Designing a minibinder for a Roseibium winged helix-turn-helix protein

The surface this binder covers runs along a helix lined with leucines and glutamates, then onto a neighbouring patch of helix and loops. It belongs to a winged helix-turn-helix domain-containing protein from Roseibium. The binder has 85 residues, forming two helices joined by a long loop.

Target sequence: MVDFAAACKQLRVEVETLKEENRQLRKLLFGDTEIPWDWGLTPTHTAILRCLIAQPEVPYEVIERAIYGDAYQPADMKAVVRTHVRHLRLKLQPRNIEIHNRSGFGYRLDPATRKRLQQDLKSNANKPASEGGFSF

Starting binder: VLLLLLKLLKKEAKTNKKIIIKLIKKIYNYEDEDDYEDDFEEGDDDGGKGGKYKRKKKAKLYAQVIQLFDKRFYYYILFKILASV

This is the structural model for those sequences.
């Protein structure tokens, strides 16, 4: 008789290991920059901005995956993403953050703005207790 | 039988992880090529042009990575089901 209790425990370890590996891999592709919640961004908008900060140019498909993960995807995800980006532009306007469309490929931030956000938000993500991430 | 299936799935998950990391590193190396600095607002249109080779290759790499993430979600679901038995 196989030790069923030990096998169950090992399976639970493997599930948690796989879950954590998936989380780390998502951070590599979609970014892990912490966006202050007082910016008023939805989780969807936060995911889009995170991608744009992490990479110089972000393909439409990457943004689609970042928003919905493994969930059901609408028939025309590109239109959905375009609408979200439009709304995100309006919310970022007061902060002088512009999102540019690279036709046929994806979106990008202004290079100077991207570097500014990386510096400011990276300091917050490194968790010195003194930084709240408000000053932009 | 069950143990053999678990070992196979675990091996596939490890291989999948290595491939994803390799592809992401390849994508980052591709972005060292200064391609994105040639833009000046003409790309606000939906029409594709200019730099097609590099973007086509980069898009293919991203598509491969996304497919591998889908496989990892499948592995996660299978392990969860097996753990619930």
């Amino acid at each position: 008789m196989v030790d069923f209790a030990a096998a169950c425990k090992q399976l639970r370890v493997e599930v948690e290991t796989l879950k954590e590996e998936n989380r780390q891999l998502r951070k590599l592709l979609f970014g892990d920059t912490e966006i202050p919640w007082d910016w008023g961004l939805t989780p969807t908008h936060t995911a889009i901005l995170r991608c744009l900060i992490a990479q110089p140019e972000v393909p439409y498909e990457v943004i689609e995956r970042a928003i919905y993960g493994d969930a059901y995807q609408p028939a025309d995800m590109k239109a959905v993403v375009r609408t979200h980006v439009r709304h995100l532009r309006l919310k970022l306007q007061p902060r002088n953050i512009e999102i540019h469309n690279r036709s046929g490929f994806g979106y990008r931030l202004d290079p100077a703005t991207r570097k500014r956000l990386q510096q400011d938000l990276k300091s917050n993500a490194n968790k010195p207790a003194s930084e709240g991430g408000f000053s932009f | 039988v069950l143990l053999l299936l678990l070992k196979l799935l675990k091996k596939e998950a490890k291989t999948n992880k290595k491939i994803i990391i390799k592809l992401i590193k390849k994508i980052y190396n591709y972005e060292d090529e200064d391609d994105y600095e040639d833009d000046f607002e003409e790309g606000d249109d939906d029409g594709g042009k200019g730099g097609k080779y590099k973007r086509k290759k980069k898009a293919k790499l991203y598509a491969q990575v996304i497919q591998l993430f889908d496989k990892r979600f499948y592995y996660y679901i299978l392990f969860k089901i097996l753990a619930s038995v």

All structures and effects come from comparing computed models, and none was measured. Below, target residues are marked as such, and all others are the binder's. Each candidate is made from, and compared with, the best design so far.

Q: Tyr28 hydrogen-bonds to the backbone of target Leu28, and Ile77 has no steady contact. Would p.Tyr28Lys with p.Ile77Lys outcompete the starting design?

A: Yes, it is predicted to, and both substitutions are kept. Lys28 only grazes target Leu28 and Gln55, Lys77 stays free, and Tyr62 gains contact with target Phe105. The lysines' own contacts do not explain the gain.

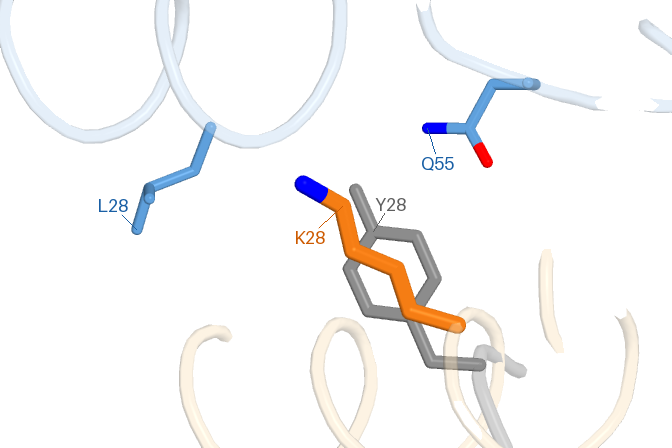
p.Tyr28Lys, with the old side chain gray, the new one orange, and target Leu28 and Gln55 blue. Here and below, any dashes link polar atoms that lie close in one sampled model; some don't hold up in repeat predictions, and the text doesn't count them.

Q: Ile24 touches target Leu28 and Leu29, Glu31 target Pro56, and Ile66 target Glu61. Would p.Ile24Leu, p.Glu31Tyr and p.Ile66Met help or hurt?

A: Help, by prediction, so all carry forward. Leu24 touches only target Leu28, Tyr31 adds a hydrogen bond to target Glu57, and Met66 spans target Glu61, Val62 and Arg65. Broader coverage may contribute, but no substitution is isolated.

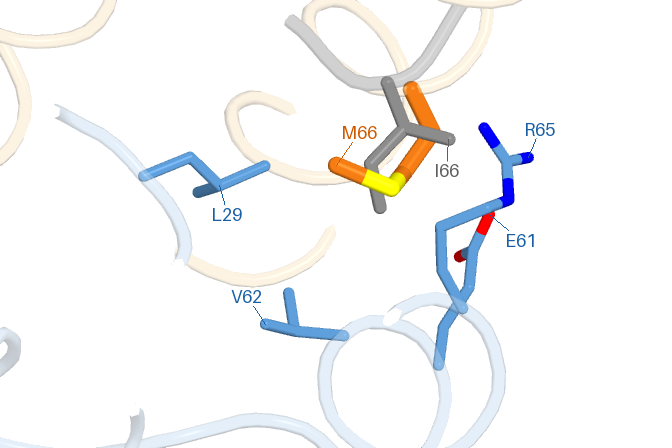
p.Ile66Met beside target Leu29, Glu61, Val62 and Arg65.

Q: Phe40 has no steady contact, while binder Asp70 forms a salt bridge with target Arg65. Does the candidate with p.Phe40Tyr and p.Asp70Asn bind less well?

A: No, about as well in the model, and neither is kept. Tyr40 brushes target Arg102. Asn70 hydrogen-bonds to target Arg65, perhaps compensating for the lost bridge.

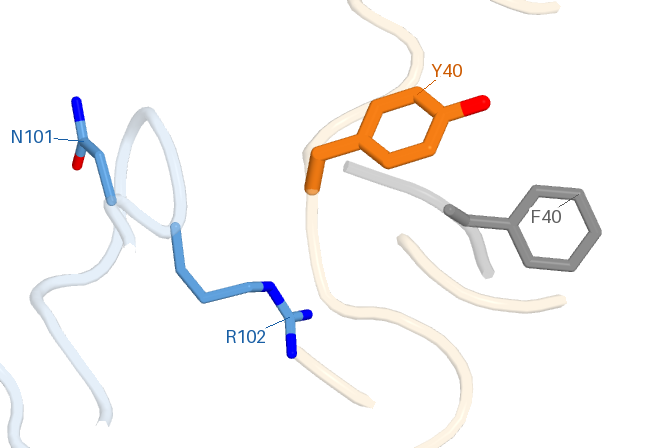
p.Phe40Tyr near target Asn101 and Arg102, with the old binder laid onto the new pose.

Q: Binder Asp70 pairs with target Arg65, and Tyr76 covers target Val15, Leu18 and Lys19. Any binding benefit from p.Asp70Gln with p.Tyr76Asn?

A: None. The pair is a predicted liability and is dropped. Gln70 hydrogen-bonds to target Arg65, while the small, polar Asn76 reaches only target Leu18. Lost ring packing is a plausible cause.

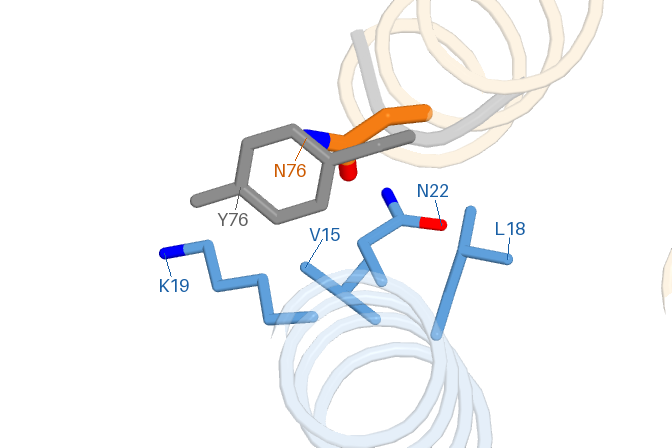
p.Tyr76Asn facing target Val15, Leu18 and Lys19.

Q: In the loop, Asp38 forms a salt bridge with target Arg108, and in the second helix Lys58 rests on target Phe105. Are p.Asp38Met and p.Lys58Phe worth making?

A: Probably, yes. A gain in binding is predicted, and both stay. Met38 has no steady partner, while Phe58 meets target Phe105, where ring packing may outweigh the lost bridge. Leu24 also picks up target Leu29, and Phe79 target Leu11.

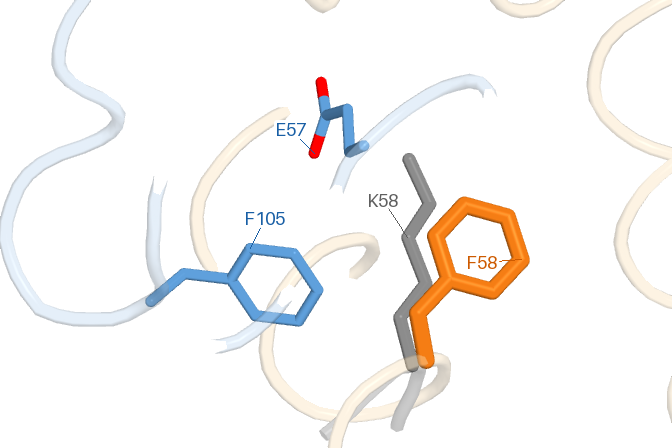
p.Lys58Phe beside target Glu57 and Phe105.

Q: Loop residues Tyr36 and Phe40 touch target Pro111 and Arg108, respectively. Were the binder to carry p.Tyr36His and p.Phe40Ile, how would it fare?

A: On par, by prediction, so neither is adopted. Both contacts vanish, as does the salt bridge from Asp39 to target Arg102, suggesting that these loop contacts contribute little.

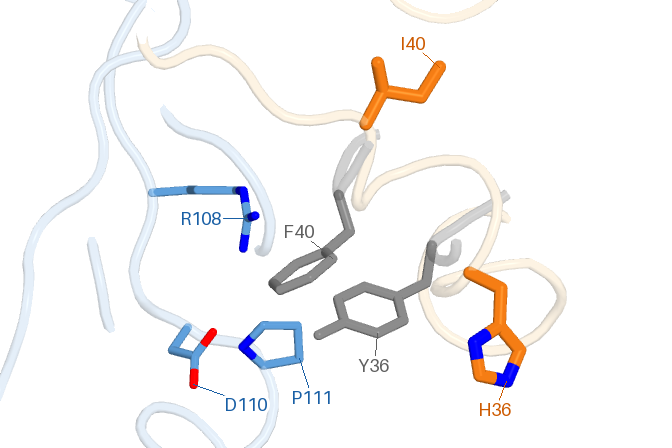
p.Phe40Ile and p.Tyr36His near target Arg108, Asp110 and Pro111.

Q: Arg55 touches target Phe105 near the like-charged target Arg102, and Val65 sits against target Leu29. Would p.Arg55Tyr with p.Val65Trp outcompete the best design so far?

A: No, it is predicted to lose heavily and is discarded. The binder changes pose, putting Tyr55 on target Phe4 and Trp65 among target Leu11, Glu14, Val15 and Leu18. Tryptophan may be too bulky for the valine's place, though either substitution could be responsible.

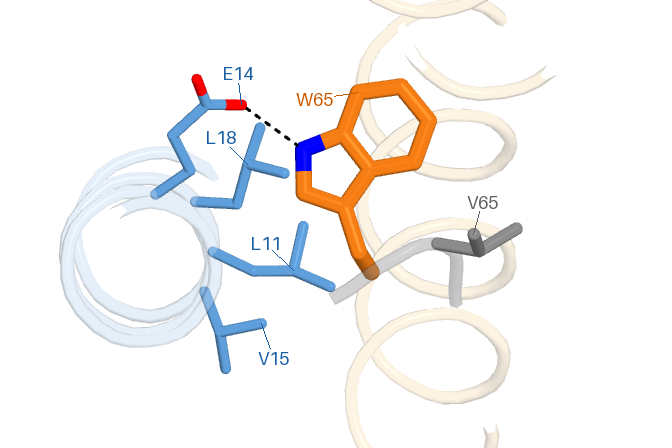
p.Val65Trp near target Leu11, Glu14, Val15 and Leu18, with the old binder laid onto the new pose.

Q: Arg72 forms a salt bridge with target Glu21, hydrogen-bonds to target Asn22 and touches target Leu25. Phe79 covers target Leu11, Glu14 and Leu18. Would p.Arg72Gln with p.Phe79Tyr help or hurt?

A: Hurt badly, the prediction says, and neither is kept. Gln72 retains only target Leu25, and Tyr79 trades target Leu11 for target Val15. The shorter, neutral glutamine probably cannot replace arginine's polar links, and the tyrosine may add to the cost.

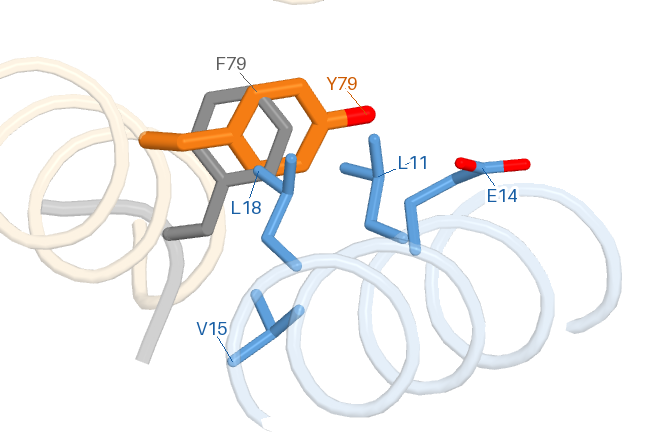
p.Phe79Tyr facing target Leu11, Glu14, Val15 and Leu18.

Q: Asp39 pairs with target Arg102, Arg55 touches target Phe105, and Arg72 links target Glu21 and Asn22. Does the candidate with p.Asp39Gln, p.Arg55Asp and p.Arg72Tyr bind less well?

A: Yes, far less well by prediction, and it is dropped. The binder cannot be placed reliably, so no new contacts can be read. Removing salt bridges is one possible cause.

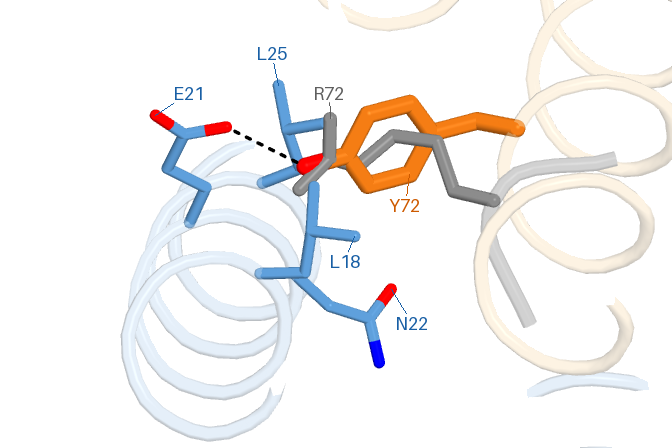
p.Arg72Tyr with target Leu18, Glu21, Asn22 and Leu25.

Q: Arg55 lies on target Phe105. Tyr62 nestles among target Leu29, Pro59, Val62 and Phe105, hydrogen-bonding to target Gln55 and the backbone of target Glu57. Any binding benefit from p.Arg55Leu with p.Tyr62Trp?

A: None. Predicted binding falls, and the pair is set aside. Leu55 touches target Arg102 and Phe105. Trp62 loses both hydrogen bonds, plus target Leu29 and Phe105. Relieving charge repulsion is apparently not enough here.

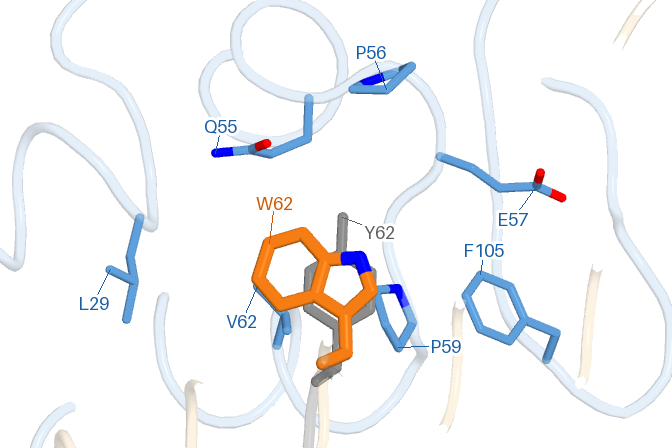
p.Tyr62Trp among target Leu29, Gln55, Glu57, Pro59, Val62 and Phe105.

Q: Val1 has no steady contact, and Arg55 still touches target Phe105 close to target Arg102. Are p.Val1Ser and p.Arg55Phe worth making?

A: Probably, yes. Stronger binding is predicted, and both carry forward. Ser1 stays free, Phe55 lies against target Arg102 and Phe105, and Phe58 adds target Glu57. A neutral ring plausibly suits these flat side chains, although its effect is not isolated and tyrosine fares poorly here alongside Trp65.

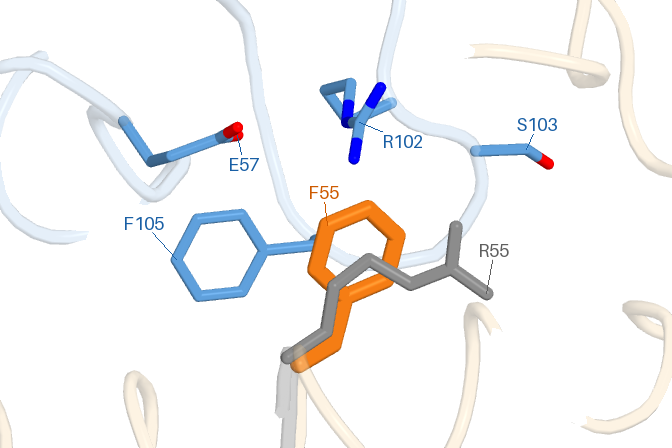
p.Arg55Phe beside target Glu57, Arg102 and Phe105.

Q: Tyr62 contacts target Leu29, Pro59, Val62, Phe105 and the backbone of target Glu57, while Phe73 touches target Asp70. Were the binder to carry p.Tyr62Trp and p.Phe73Gln, how would it fare?

A: About level in the model, so neither is kept. Trp62 exchanges target Phe105 for target Gln55 but retains the backbone hydrogen bond, and Gln73 hydrogen-bonds to target Asp70. Tolerance of tryptophan may depend on its neighbours.

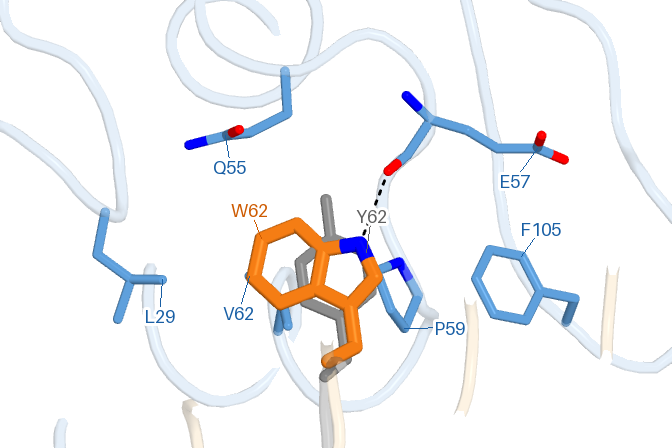
p.Tyr62Trp among target Leu29, Gln55, Glu57, Pro59 and Val62.

Q: Lys14 has no steady contact, Ile21 touches target Leu25, and Phe79 covers target Leu11, Glu14 and Leu18. Would p.Lys14Arg, p.Ile21Leu and p.Phe79Tyr together outcompete the best design so far?

A: No, the candidate is expected to lose and is dropped. All three positions keep their contact patterns, but Leu24 loses target Leu29 and Tyr62 loses target Phe105. Altered branching or the added hydroxyl may shift the helices.

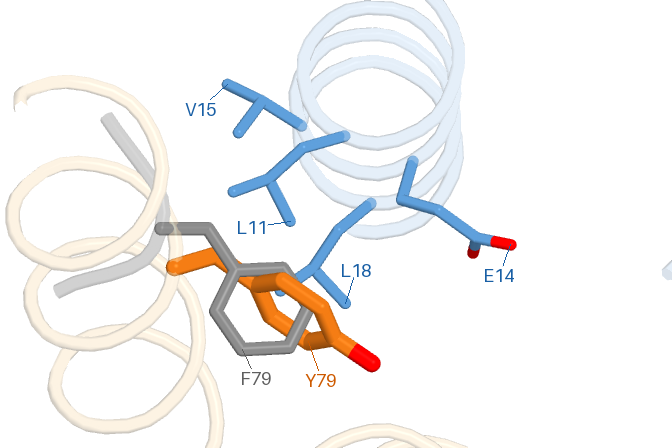
p.Phe79Tyr beside target Leu11, Glu14, Val15 and Leu18.

Q: Lys14 is free, while Lys17 touches target Leu25 and forms a salt bridge with target Glu21. Would p.Lys14Arg with p.Lys17Ala help or hurt?

A: Neither, really, by prediction, and the design stays as it is. Arg14 remains free, and Ala17 touches target Leu25 and Phe136. The bridge seems dispensable, perhaps because Arg72 also pairs with target Glu21.

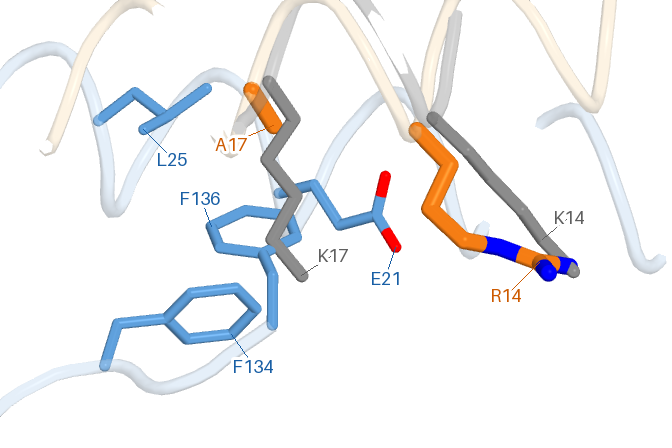
p.Lys17Ala and p.Lys14Arg near target Glu21, Leu25 and Phe136.

Q: Arg72 engages target Glu21, Asn22 and Leu25, and Leu82 grazes target Leu11. Does the candidate with p.Arg72Asn and p.Leu82Val bind less well?

A: Yes, much less well in the model, and it is discarded. Val82 still grazes target Leu11. Asn72 keeps target Leu25 and makes a backbone hydrogen bond to target Asn22, but neither it nor Lys17 forms a bridge to target Glu21. Leaving that charge unpaired is a likely cost.

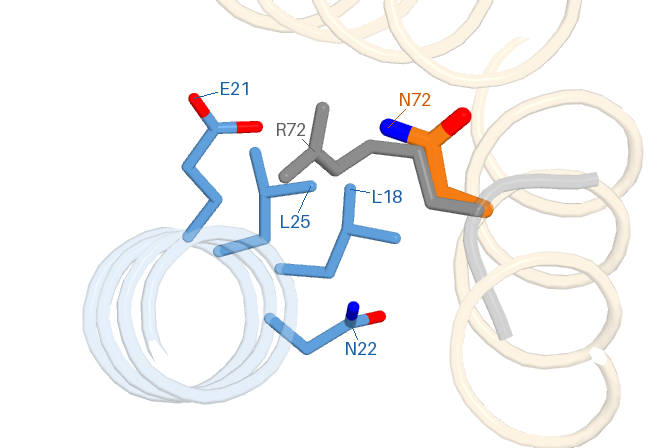
p.Arg72Asn facing target Glu21, Asn22 and Leu25.

Q: Lys11 has no steady contact, and Phe73 rests on target Asp70. Any binding benefit from p.Lys11Gln with p.Phe73Gln?

A: No benefit and no harm are predicted, so neither is adopted. Gln11 is free and Gln73 still touches target Asp70, suggesting that this contact needs no ring.

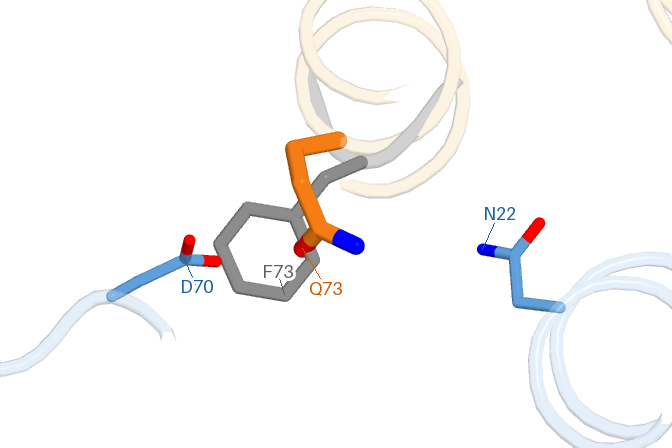
p.Phe73Gln near target Asn22 and Asp70.

Q: Ile21 sits against target Leu25, and Lys80 brushes target Val15. Are p.Ile21Val and p.Lys80Ile worth making?

A: Probably not. Binding is predicted to fall sharply, and both are dropped. Val21 only skims target Leu25 and Leu28, and Ile80 skims target Val15, which Tyr76 loses. Looser packing may contribute, but these small changes hardly explain so large a fall.

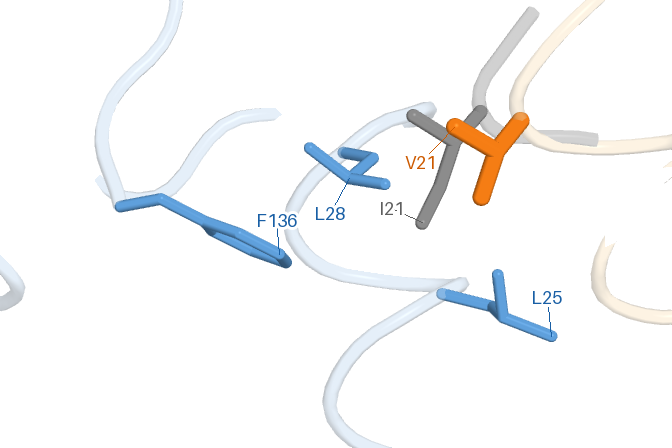
p.Ile21Val beside target Leu25, Leu28 and Phe136.

Q: Glu42 in the loop grazes target Asn101, and Ala83 meets target Leu11 and Arg12. Were the binder to carry p.Glu42Asp and p.Ala83Trp, how would it fare?

A: Worse, by prediction, so neither stays. Asp42 has no steady partner, while Trp83 adds target Cys8. The contacts offer no clear cause, though the large ring may crowd a spot suited to alanine.

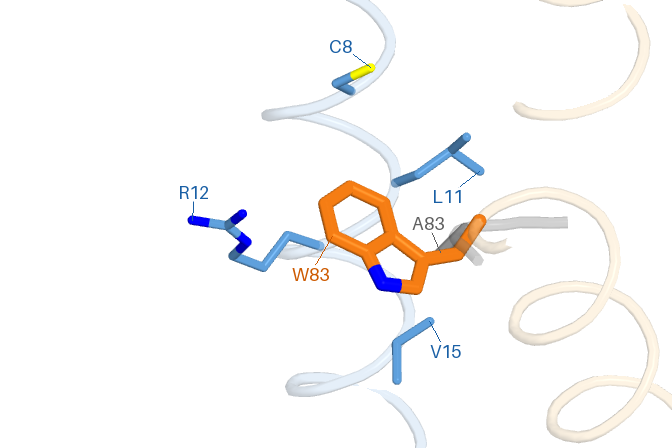
p.Ala83Trp facing target Cys8, Leu11 and Arg12.

Q: Leu24 touches target Leu28 and Leu29, and Arg72 engages target Glu21, Asn22 and Leu25. Would p.Leu24Gly with p.Arg72Leu outcompete the best design so far?

A: No, it is predicted to lose by a wide margin and is discarded. No trustworthy pose emerges. Glycine removes packing and tends to destabilize helices, while leucine cannot form arginine's polar links, so either could be responsible.

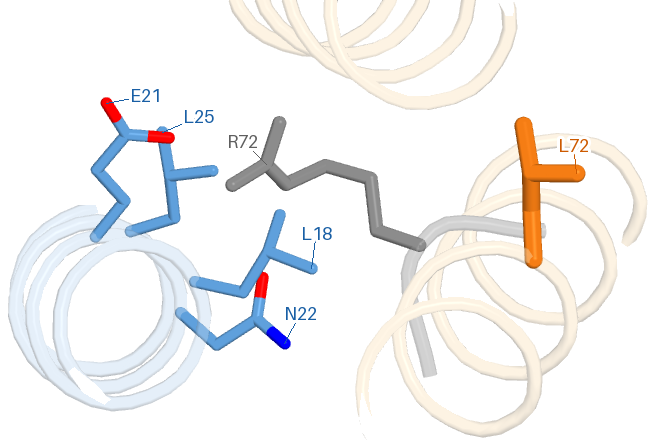
p.Arg72Leu near target Glu21, Asn22 and Leu25, with the candidate laid onto the earlier design's pose.

The best design overall carries p.Val1Ser, p.Ile24Leu, p.Tyr28Lys, p.Glu31Tyr, p.Asp38Met, p.Arg55Phe, p.Lys58Phe, p.Ile66Met and p.Ile77Lys. It has a confidently modelled interface and is predicted to bind far better than the start.

Final binder: SLLLLLKLLKKEAKTNKKIIIKLLKKIKNYYDEDDYEMDFEEGDDDGGKGGKYKFKKFAKLYAQVMQLFDKRFYYYKLFKILASV

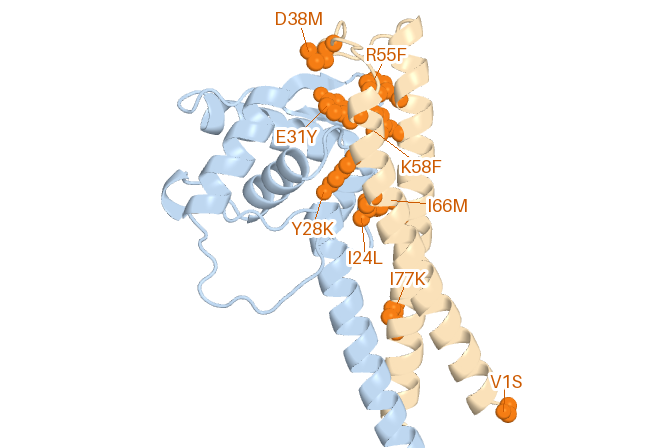
The final complex, with the target pale blue, the binder pale orange, and side chains that differ from the start as orange spheres.

Along the target's leucine stripe (Leu11, Leu18, Leu25, Leu28 and Leu29), the predictions favor closely fitted nonpolar or aromatic side chains: the binder's Ile21, Leu24, Val65, Phe69, Tyr76, Phe79 and a small Ala83. They also favor Arg72 facing target Glu21 and Asn22. Every candidate replacing it fares far worse, although each carries other substitutions too.

On the patch around target Pro56, Glu57, Arg102 and Phe105, the predictions favor the binder's aromatic Tyr31, Phe55, Phe58 and Tyr62, with Met66 and a polar residue at binder position 70 meeting target Arg65. Binder positions 17, 36, 40 and 73 look tolerant. Judging from combined substitutions, the changes to avoid are losing Arg72, shrinking positions 21, 24 or 76, placing tryptophan at 65 or 83, and adding a hydroxyl to Phe79.